Student: The target is a DUF3055 family protein: MMNTHAQEMIRESENKEIHLKMIEFNVRGNDVVATFLYEDLFEAEDVHLAPRPKDPMFLHVDDLEEITEALDEKGIAYHIRNDEFI

The starting binder is a nanobody: DVQLVESGGGLVQPGGSLRLSCAASGFRFSLFVTGWFRQAPGKEREFIGSISWFGRRTFYAVSEKGRFTISRDNSKNTLYLQMNSLRPEDTAVYYCAAGNEPYHESDYGYWGQGTLVTVSS

Predicted complex (target, then binder):
């Protein structure tokens, strides 16, 4: 059974109105913020007509292995960033 | 305290093999890209290769021609480097490192002390 967070991320990667470039997972302690990064929308002439990006998702660090495995299987790009280097 | 400790270095004859290990502690090993670098006497430190957070992707320097294999075991907090068909020019101090991105030395924030590999008759 696929993780529900992973299902939501895969659905966003299939969005025909806005093209997902990658998902960035920012880790602080046990908390993770997943941010959706899209292809450059400023290549469109009117940014006010651009589709709305998906809001960040909030996850627990223990979910990352299962989620990233599902993303890898679907070929969805992502990075994990650790605040320990800040 | 964050710690990375390399082991398995030593003297080996040309054509031989070595397996290096890197034991990690003091941080969440599975959340980092981990990789191997080496520095020969009088040379700059060079990237050998790295492996993604959960081990599903590996990245190797363009100059590596399939003689080296990187693996990790997150249950043991350990990174490995299998080196085959060793040559005298592989003589170097080998370092393990942990970071956020797979290729560039500047993206690695935790470093081991190094283990010496000498390839000589």
């Amino acid at each position: 059974m696929m993780n529900t967070h992973a299902q939501e991320m895969i659905r966003e990667s299939e969005n025909k109105e806005i093209h997902l470039k990658m998902i960035e997972f920012n880790v602080r302690g046990n908390d993770v913020v997943a941010t959706f990064l899209y292809e450059d929308l400023f290549e469109a002439e009117d940014v006010h007509l651009a589709p709305r990006p998906k809001d960040p998702m909030f996850l627990h660090v223990d979910d990352l292995e299962e989620i990233t495995e599902a993303l890898d299987e679907k070929g969805i790009a992502y990075h994990i960033r650790n605040d320990e280097f800040i | 305290d964050v710690q990375l400790v390399e082991s398995g270095g030593g003297l080996v004859q040309p054509g031989g093999s070595l397996r290096l290990s890197c034991a990690a502690s003091g941080f969440r090993f599975s959340l980092f890209v981990t990789g191997w670098f080496r520095q020969a006497p009088g040379k700059e430190r060079e990237f050998i290769g790295s492996i993604s957070w959960f081990g599903r992707r590996t990245f190797y320097a363009v100059s590596e021609k399939g003689r080296f294999t990187i693996s990790r075991d997150n249950s043991k907090n350990t990174l490995y480097l299998q080196m085959n068909s060793l040559r005298p020019e592989d003589t170097a101090v080998y370092y393990c490192a942990a970071g956020n991105e797979p290729y560039h030395e500047s993206d690695y924030g935790y470093w081991g002390q190094g283990t010496l590999v000498t390839v000589s008759s």

How does it sit on the target?

Tutor: All structures and outcomes here are computed predictions, with no experimental confirmation. Numbering runs sequentially along each chain, not by an antibody scheme.

In the binder's CDR1, Arg28 hydrogen-bonds to target Gly29 and Asn30, Leu31 meets target Val61 and Asn82, and Phe32 rests on target Asn82 and Phe85. In CDR2, Trp53 covers a target strand, while Phe54 and Arg56 face a target helix. In CDR3, Asn100 hydrogen-bonds to target Asn82 and joins Tyr110 against target Phe85.

Student: The first step puts tyrosine in place of Phe32, which touches target Asn82 and Phe85. Better binder, worse, or equivalent?

Tutor: Predicted equivalent, so the parent sequence, our best so far, stays. Tyrosine keeps both contacts and adds a hydrogen bond to target Glu84, with no evident benefit.

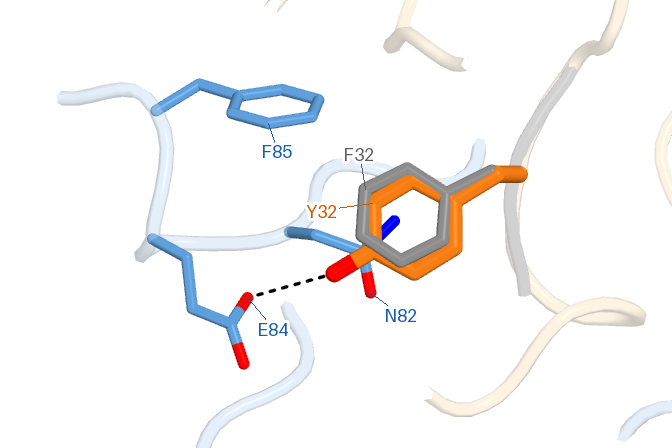
Tyrosine (orange) in place of Phe32 (gray), with target Asn82, Glu84 and Phe85 (blue). Here and below, any dashes link polar atoms that lie close in one sampled model; some don't hold up in repeat predictions, and the text doesn't count them.

Student: What is the verdict on tryptophan in place of that same Phe32?

Tutor: Favourable: predicted binding rises, and this becomes the parent sequence. The ring keeps the same partners. Binder Trp53 gains a hydrogen bond to target Ile80's backbone, and Phe54 and Arg56 settle against target Thr68, though Leu31 leaves target Val61 and Asn100 loses a bond to target Asn82. The gain may come from this reseating.

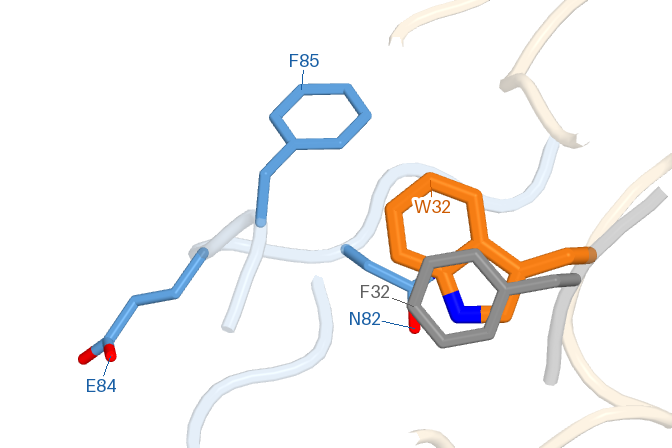
Tryptophan in place of Phe32, with target Asn82, Glu84 and Phe85.

Student: Binder Arg56 now hydrogen-bonds to target Thr68 and Tyr78, lies against Glu69 and forms a salt bridge with Asp72. Would glutamate in place of Arg56 make a poorer binder?

Tutor: Yes, a far poorer one in prediction, with no reliable placement on the target. The acidic helix probably repels another negative charge.

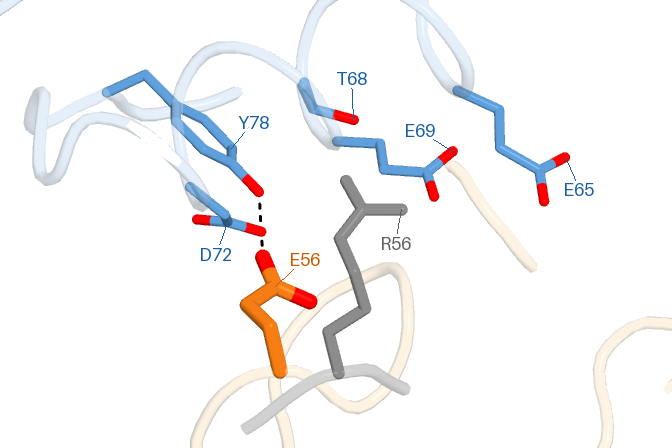
Glutamate in place of Arg56, with target Thr68, Glu69, Asp72 and Tyr78.

Student: In CDR3, Gly109 only grazes target Phe85. How does valine in place of Gly109 compare?

Tutor: It is modelled as equivalent. Valine finds no lasting partner, and binder Trp32 trades target Phe85 for Glu84.

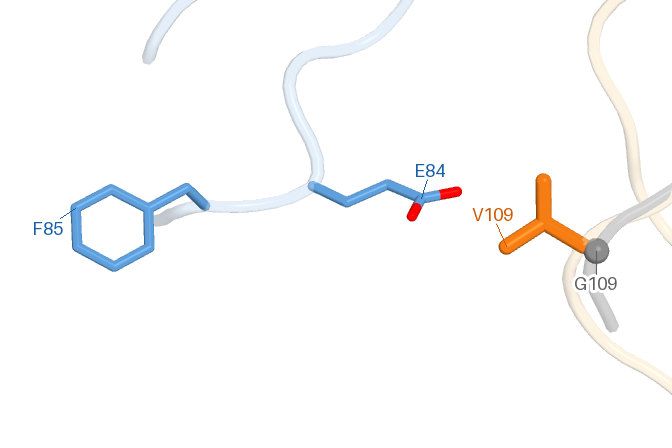
Valine in place of Gly109, with target Glu84 and Phe85.

Student: And your verdict on phenylalanine in place of Gly109?

Tutor: Neutral; predicted binding is flat. Even a large ring finds no steady hold on the target.

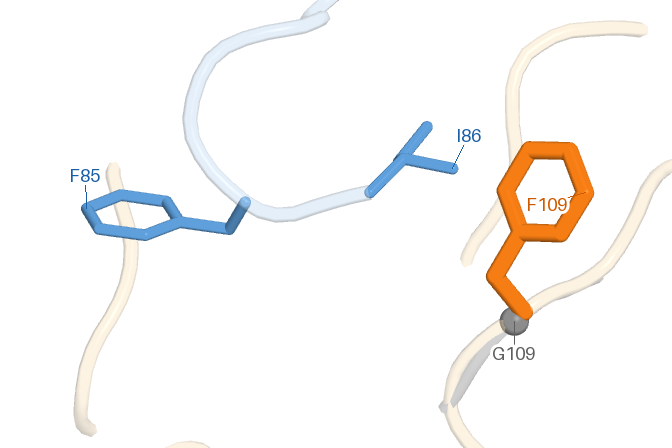
Phenylalanine in place of Gly109, with target Phe85 and Ile86.

Student: Binder Arg28 hydrogen-bonds to a target loop, at Asn30 and the Gly29 backbone. Would methionine in place of Arg28 weaken binding?

Tutor: Yes, it is predicted to. Methionine and binder Leu31 both lean on target Val61, but that nonpolar contact apparently cannot replace the hydrogen bonds.

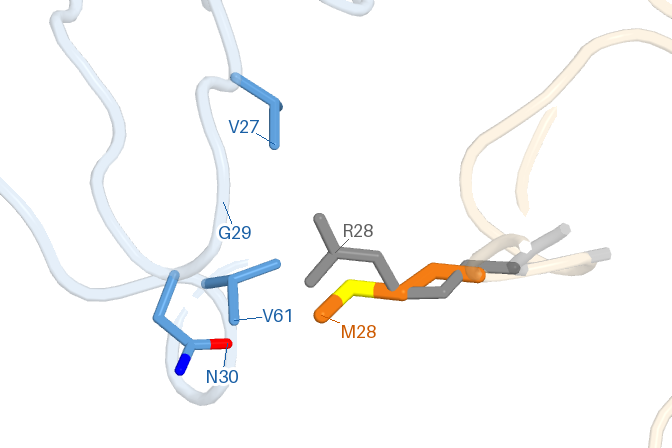
Methionine in place of Arg28, with target Gly29, Asn30 and Val61.

Student: Take threonine in place of Arg28, facing that same loop. Better, worse, or equivalent?

Tutor: Worse, by prediction. Threonine is polar but probably too short to reach the loop, and it holds no target residue. Binder Leu31 regains target Val61 and Asn100's backbone bonds to target His79, without making up the loss.

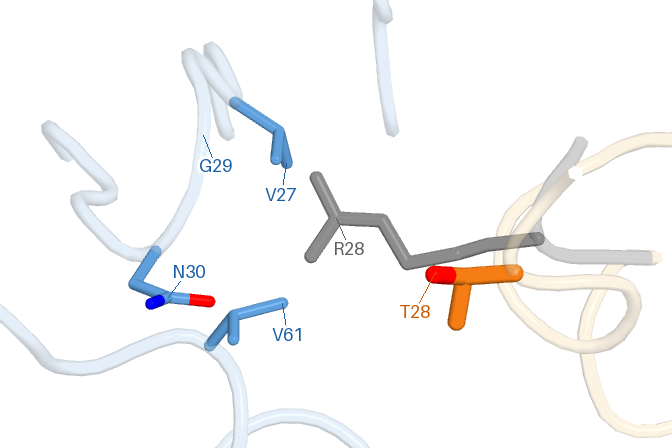
Threonine in place of Arg28, with target Gly29, Asn30 and Val61.

Student: How would you judge proline in place of Arg56, the partner of target Asp72?

Tutor: Very unfavourable: computed binding drops sharply, and no dependable pose emerges. Proline may distort the loop, but since glutamate also fares badly, losing arginine's charge and hydrogen bonds is the likely common cause.

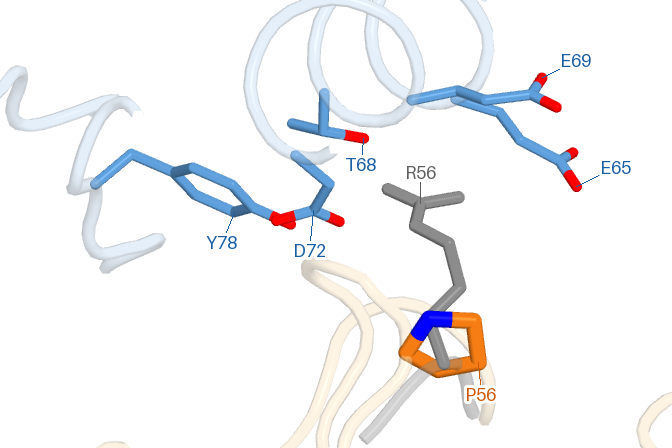
Proline in place of Arg56, laid onto the parent's pose, with target Thr68, Glu69 and Asp72.

Student: Suppose we had alanine in place of Gly109, beside target Phe85. A poorer binder?

Tutor: No, it is expected to be about as good. The added methyl group makes no stable target contact.

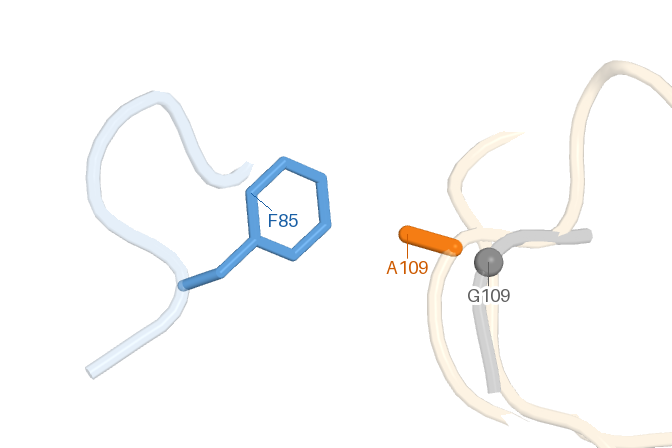
Alanine in place of Gly109, with target Phe85.

Student: Binder Trp32 rests on target Asn82 and Phe85. How does leucine in place of Trp32 rate?

Tutor: Equivalent in prediction, so tryptophan stays. Leucine keeps both partners, although the hydrogen bonds from Leu31 to target Asn82 and from Trp53 to target Ile80 disappear. An aromatic ring seems unnecessary here, and size alone does not explain the ranking.

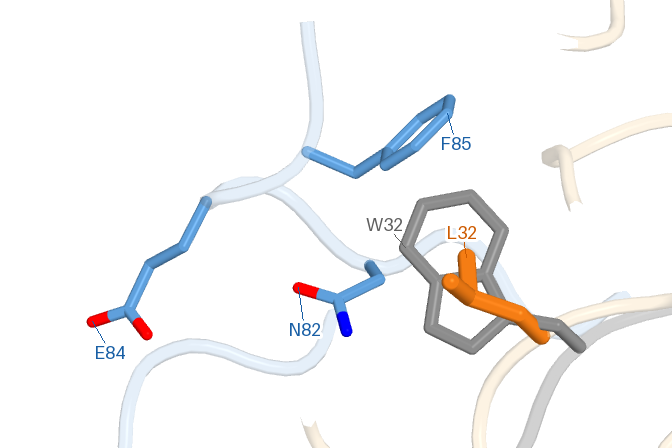
Leucine in place of Trp32, with target Asn82, Glu84 and Phe85.

Student: In CDR1, Phe29 has no regular target partner. What verdict does isoleucine in place of Phe29 get?

Tutor: Neutral; modelled binding is level, and isoleucine has no partner either. Elsewhere, Arg28 pairs with target Asp62, Leu31 meets target Val61, Phe54 trades target Thr68 for Ile80, and Trp53 loses its hydrogen bond. These shifts may cancel.

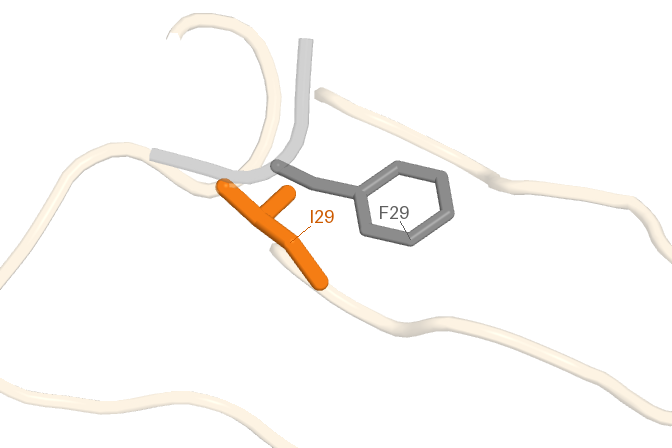
Isoleucine in place of Phe29, with no target residue near enough to draw.

Student: Would methionine in place of Gly109, at the edge of target Phe85, hurt binding?

Tutor: No, predicted binding is about the same. Methionine reaches target Glu84 while binder Trp32 loses target Phe85, possibly an even exchange.

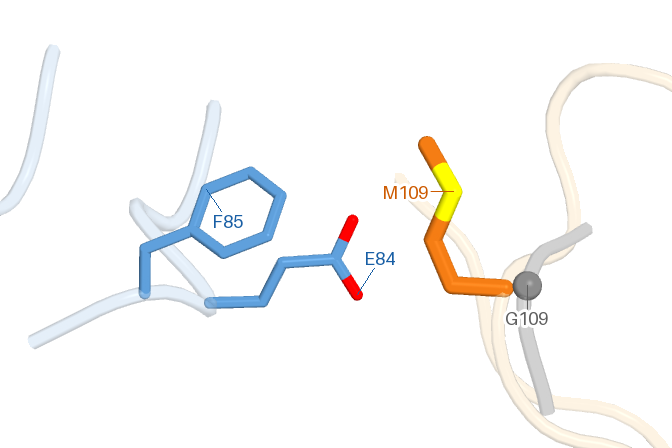
Methionine in place of Gly109, with target Glu84 and Phe85.

Student: Binder Phe54 lies against Leu64, Glu65 and Thr68 of the target helix. Is asparagine in place of Phe54 better, worse, or equivalent?

Tutor: Far worse in prediction, and the binder cannot be placed with confidence. A small polar amide probably cannot cover target Leu64 and the nearby side-chain carbons as the ring does.

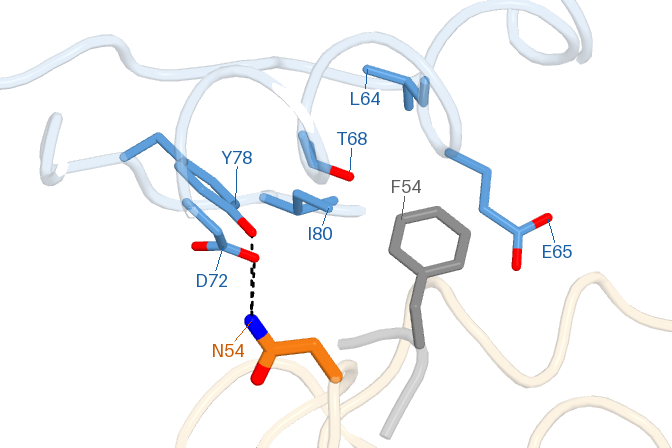
Asparagine in place of Phe54, with target Leu64, Glu65 and Thr68.

Student: Binder Trp53 covers target Tyr78, His79 and Ile80, bonding to Ile80's backbone. Your verdict on threonine in place of Trp53?

Tutor: Neutral; expected binding holds. Threonine touches only target Ile80. Phe54 loses target Thr68 and Arg56 loses target Tyr78, while Arg28, Leu31 and Asn100 gain target Glu84, Val61 and His79, respectively. The broad ring appears dispensable.

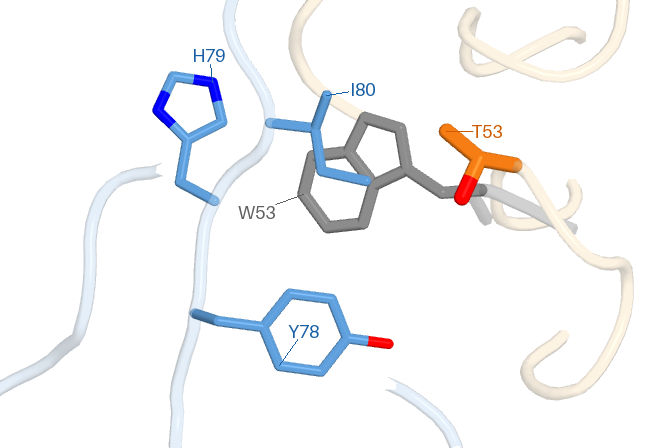
Threonine in place of Trp53, with target Tyr78, His79 and Ile80.

Student: Binder Leu31 hydrogen-bonds through its backbone to target Asn82. Would threonine in place of Leu31 give a poorer binder?

Tutor: Yes, the prediction is poorer, and the pose is uncertain. A backbone bond does not explain a side-chain preference. Perhaps leucine's intermittent contact with target Val61 matters, or it helps shape the loop.

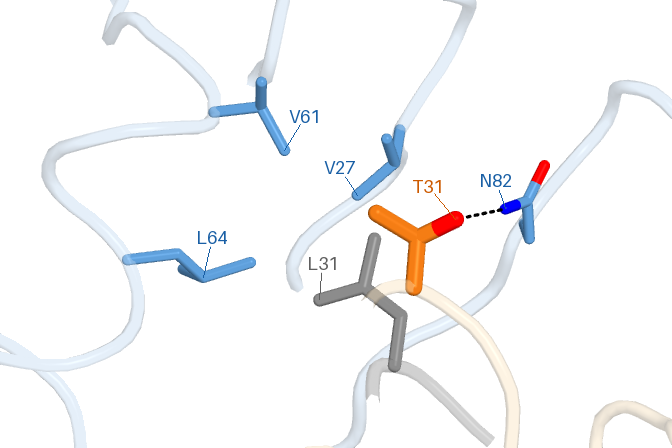
Threonine in place of Leu31, with target Val27, Val61, Leu64 and Asn82.

Student: In CDR3, Tyr110 presses on target Phe85. How do you rate glycine in place of Tyr110?

Tutor: A better binder by prediction, so it joins Trp32 in the parent sequence. Glycine merely brushes target Ile86. Trp32 switches from target Phe85 to Ile86, Leu31 regains target Val61, and Asn100's backbone bonds to target His79, while Phe54 loses target Thr68 and Arg56 loses target Tyr78. Removing the ring may let the target's tail settle differently.

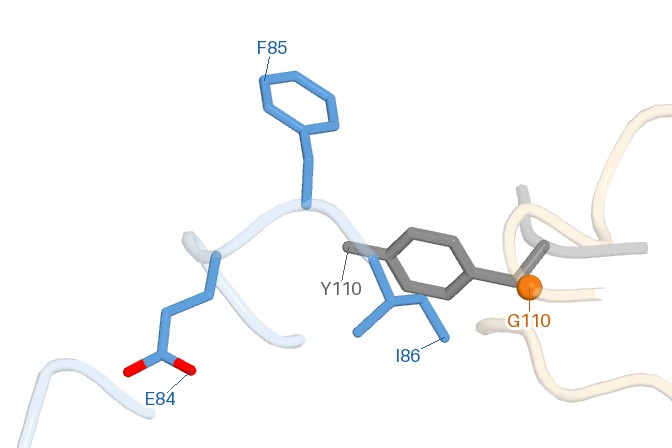
Glycine in place of Tyr110, with target Glu84, Phe85 and Ile86.

Student: In this parent, Trp53 covers target Tyr78, His79 and Ile80 without a hydrogen bond. What is the verdict on glutamine in place of Trp53?

Tutor: Strongly favourable: predicted binding rises a great deal, and the mutation enters the parent sequence. Glutamine sits against target Ile80 and hydrogen-bonds to its backbone, while binder Asn100 gains target Arg81. A slim amide may suit the strand's edge, reaching farther than threonine without tryptophan's bulk, although threonine appears in a different parent.

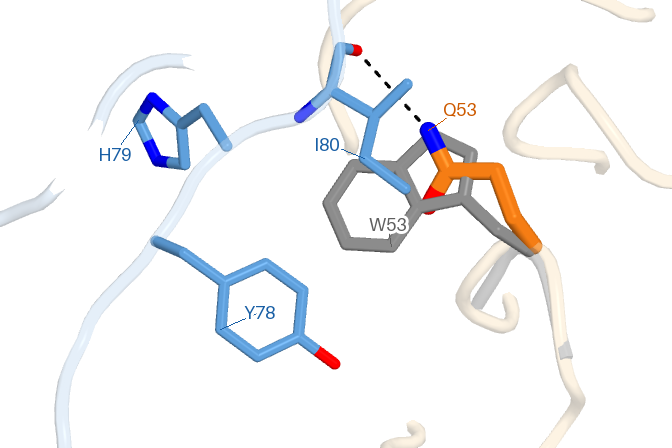
Glutamine in place of Trp53, with target Tyr78, His79 and Ile80.

Student: Binder Gly109 now skims target Ile86. Would leucine in place of Gly109 weaken binding?

Tutor: No, it is modelled as about equal, so glycine stays. Leucine and binder Trp32 meet target Phe85, binder Val2 and Phe27 switch to it from target Ile86, and Arg28 loses a salt bridge to target Glu84. The tail seems to change partners without net gain.

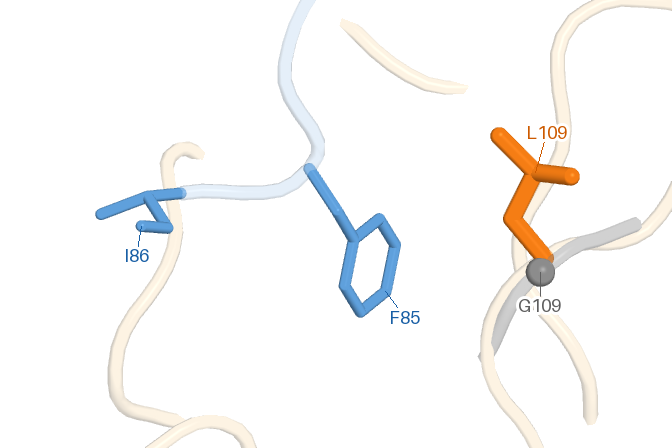
Leucine in place of Gly109, with target Phe85 and Ile86.

Student: Which variant ranks highest overall?

Tutor: The one carrying Trp32, Gln53 and Gly110. It is predicted to bind far better than the start, with moderate confidence in its interface: DVQLVESGGGLVQPGGSLRLSCAASGFRFSLWVTGWFRQAPGKEREFIGSISQFGRRTFYAVSEKGRFTISRDNSKNTLYLQMNSLRPEDTAVYYCAAGNEPYHESDYGGWGQGTLVTVSS

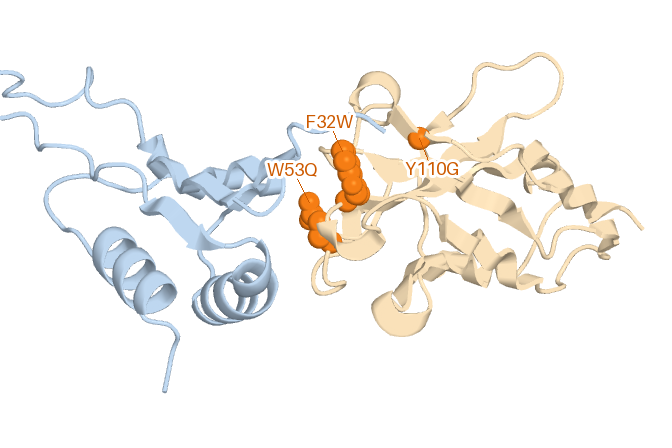
The final complex, with the target pale blue, the binder pale orange, and changed side chains as orange spheres.

Student: What does this target want from a binder?

Tutor: The predictions favour arginine at binder position 56 against the acidic helix, and a hydrophobic ring at 54 over target Leu64. They favour a long hydrogen-bond donor, arginine, at 28 for the target's Gly29 and Asn30, leucine at 31 near target Val61, and glutamine at 53 for target Ile80's backbone. Binder Asn100 bonds to target Asn82 and binder Glu101 pairs with target Arg81, though no mutation tests either.

Near the target's tail, they favour tryptophan or leucine at 32, and glycine over tyrosine at 110. The mutations at 29 and 109 make little difference. They argue against glutamate or proline at 56, asparagine at 54, threonine at 31, and methionine or threonine at 28.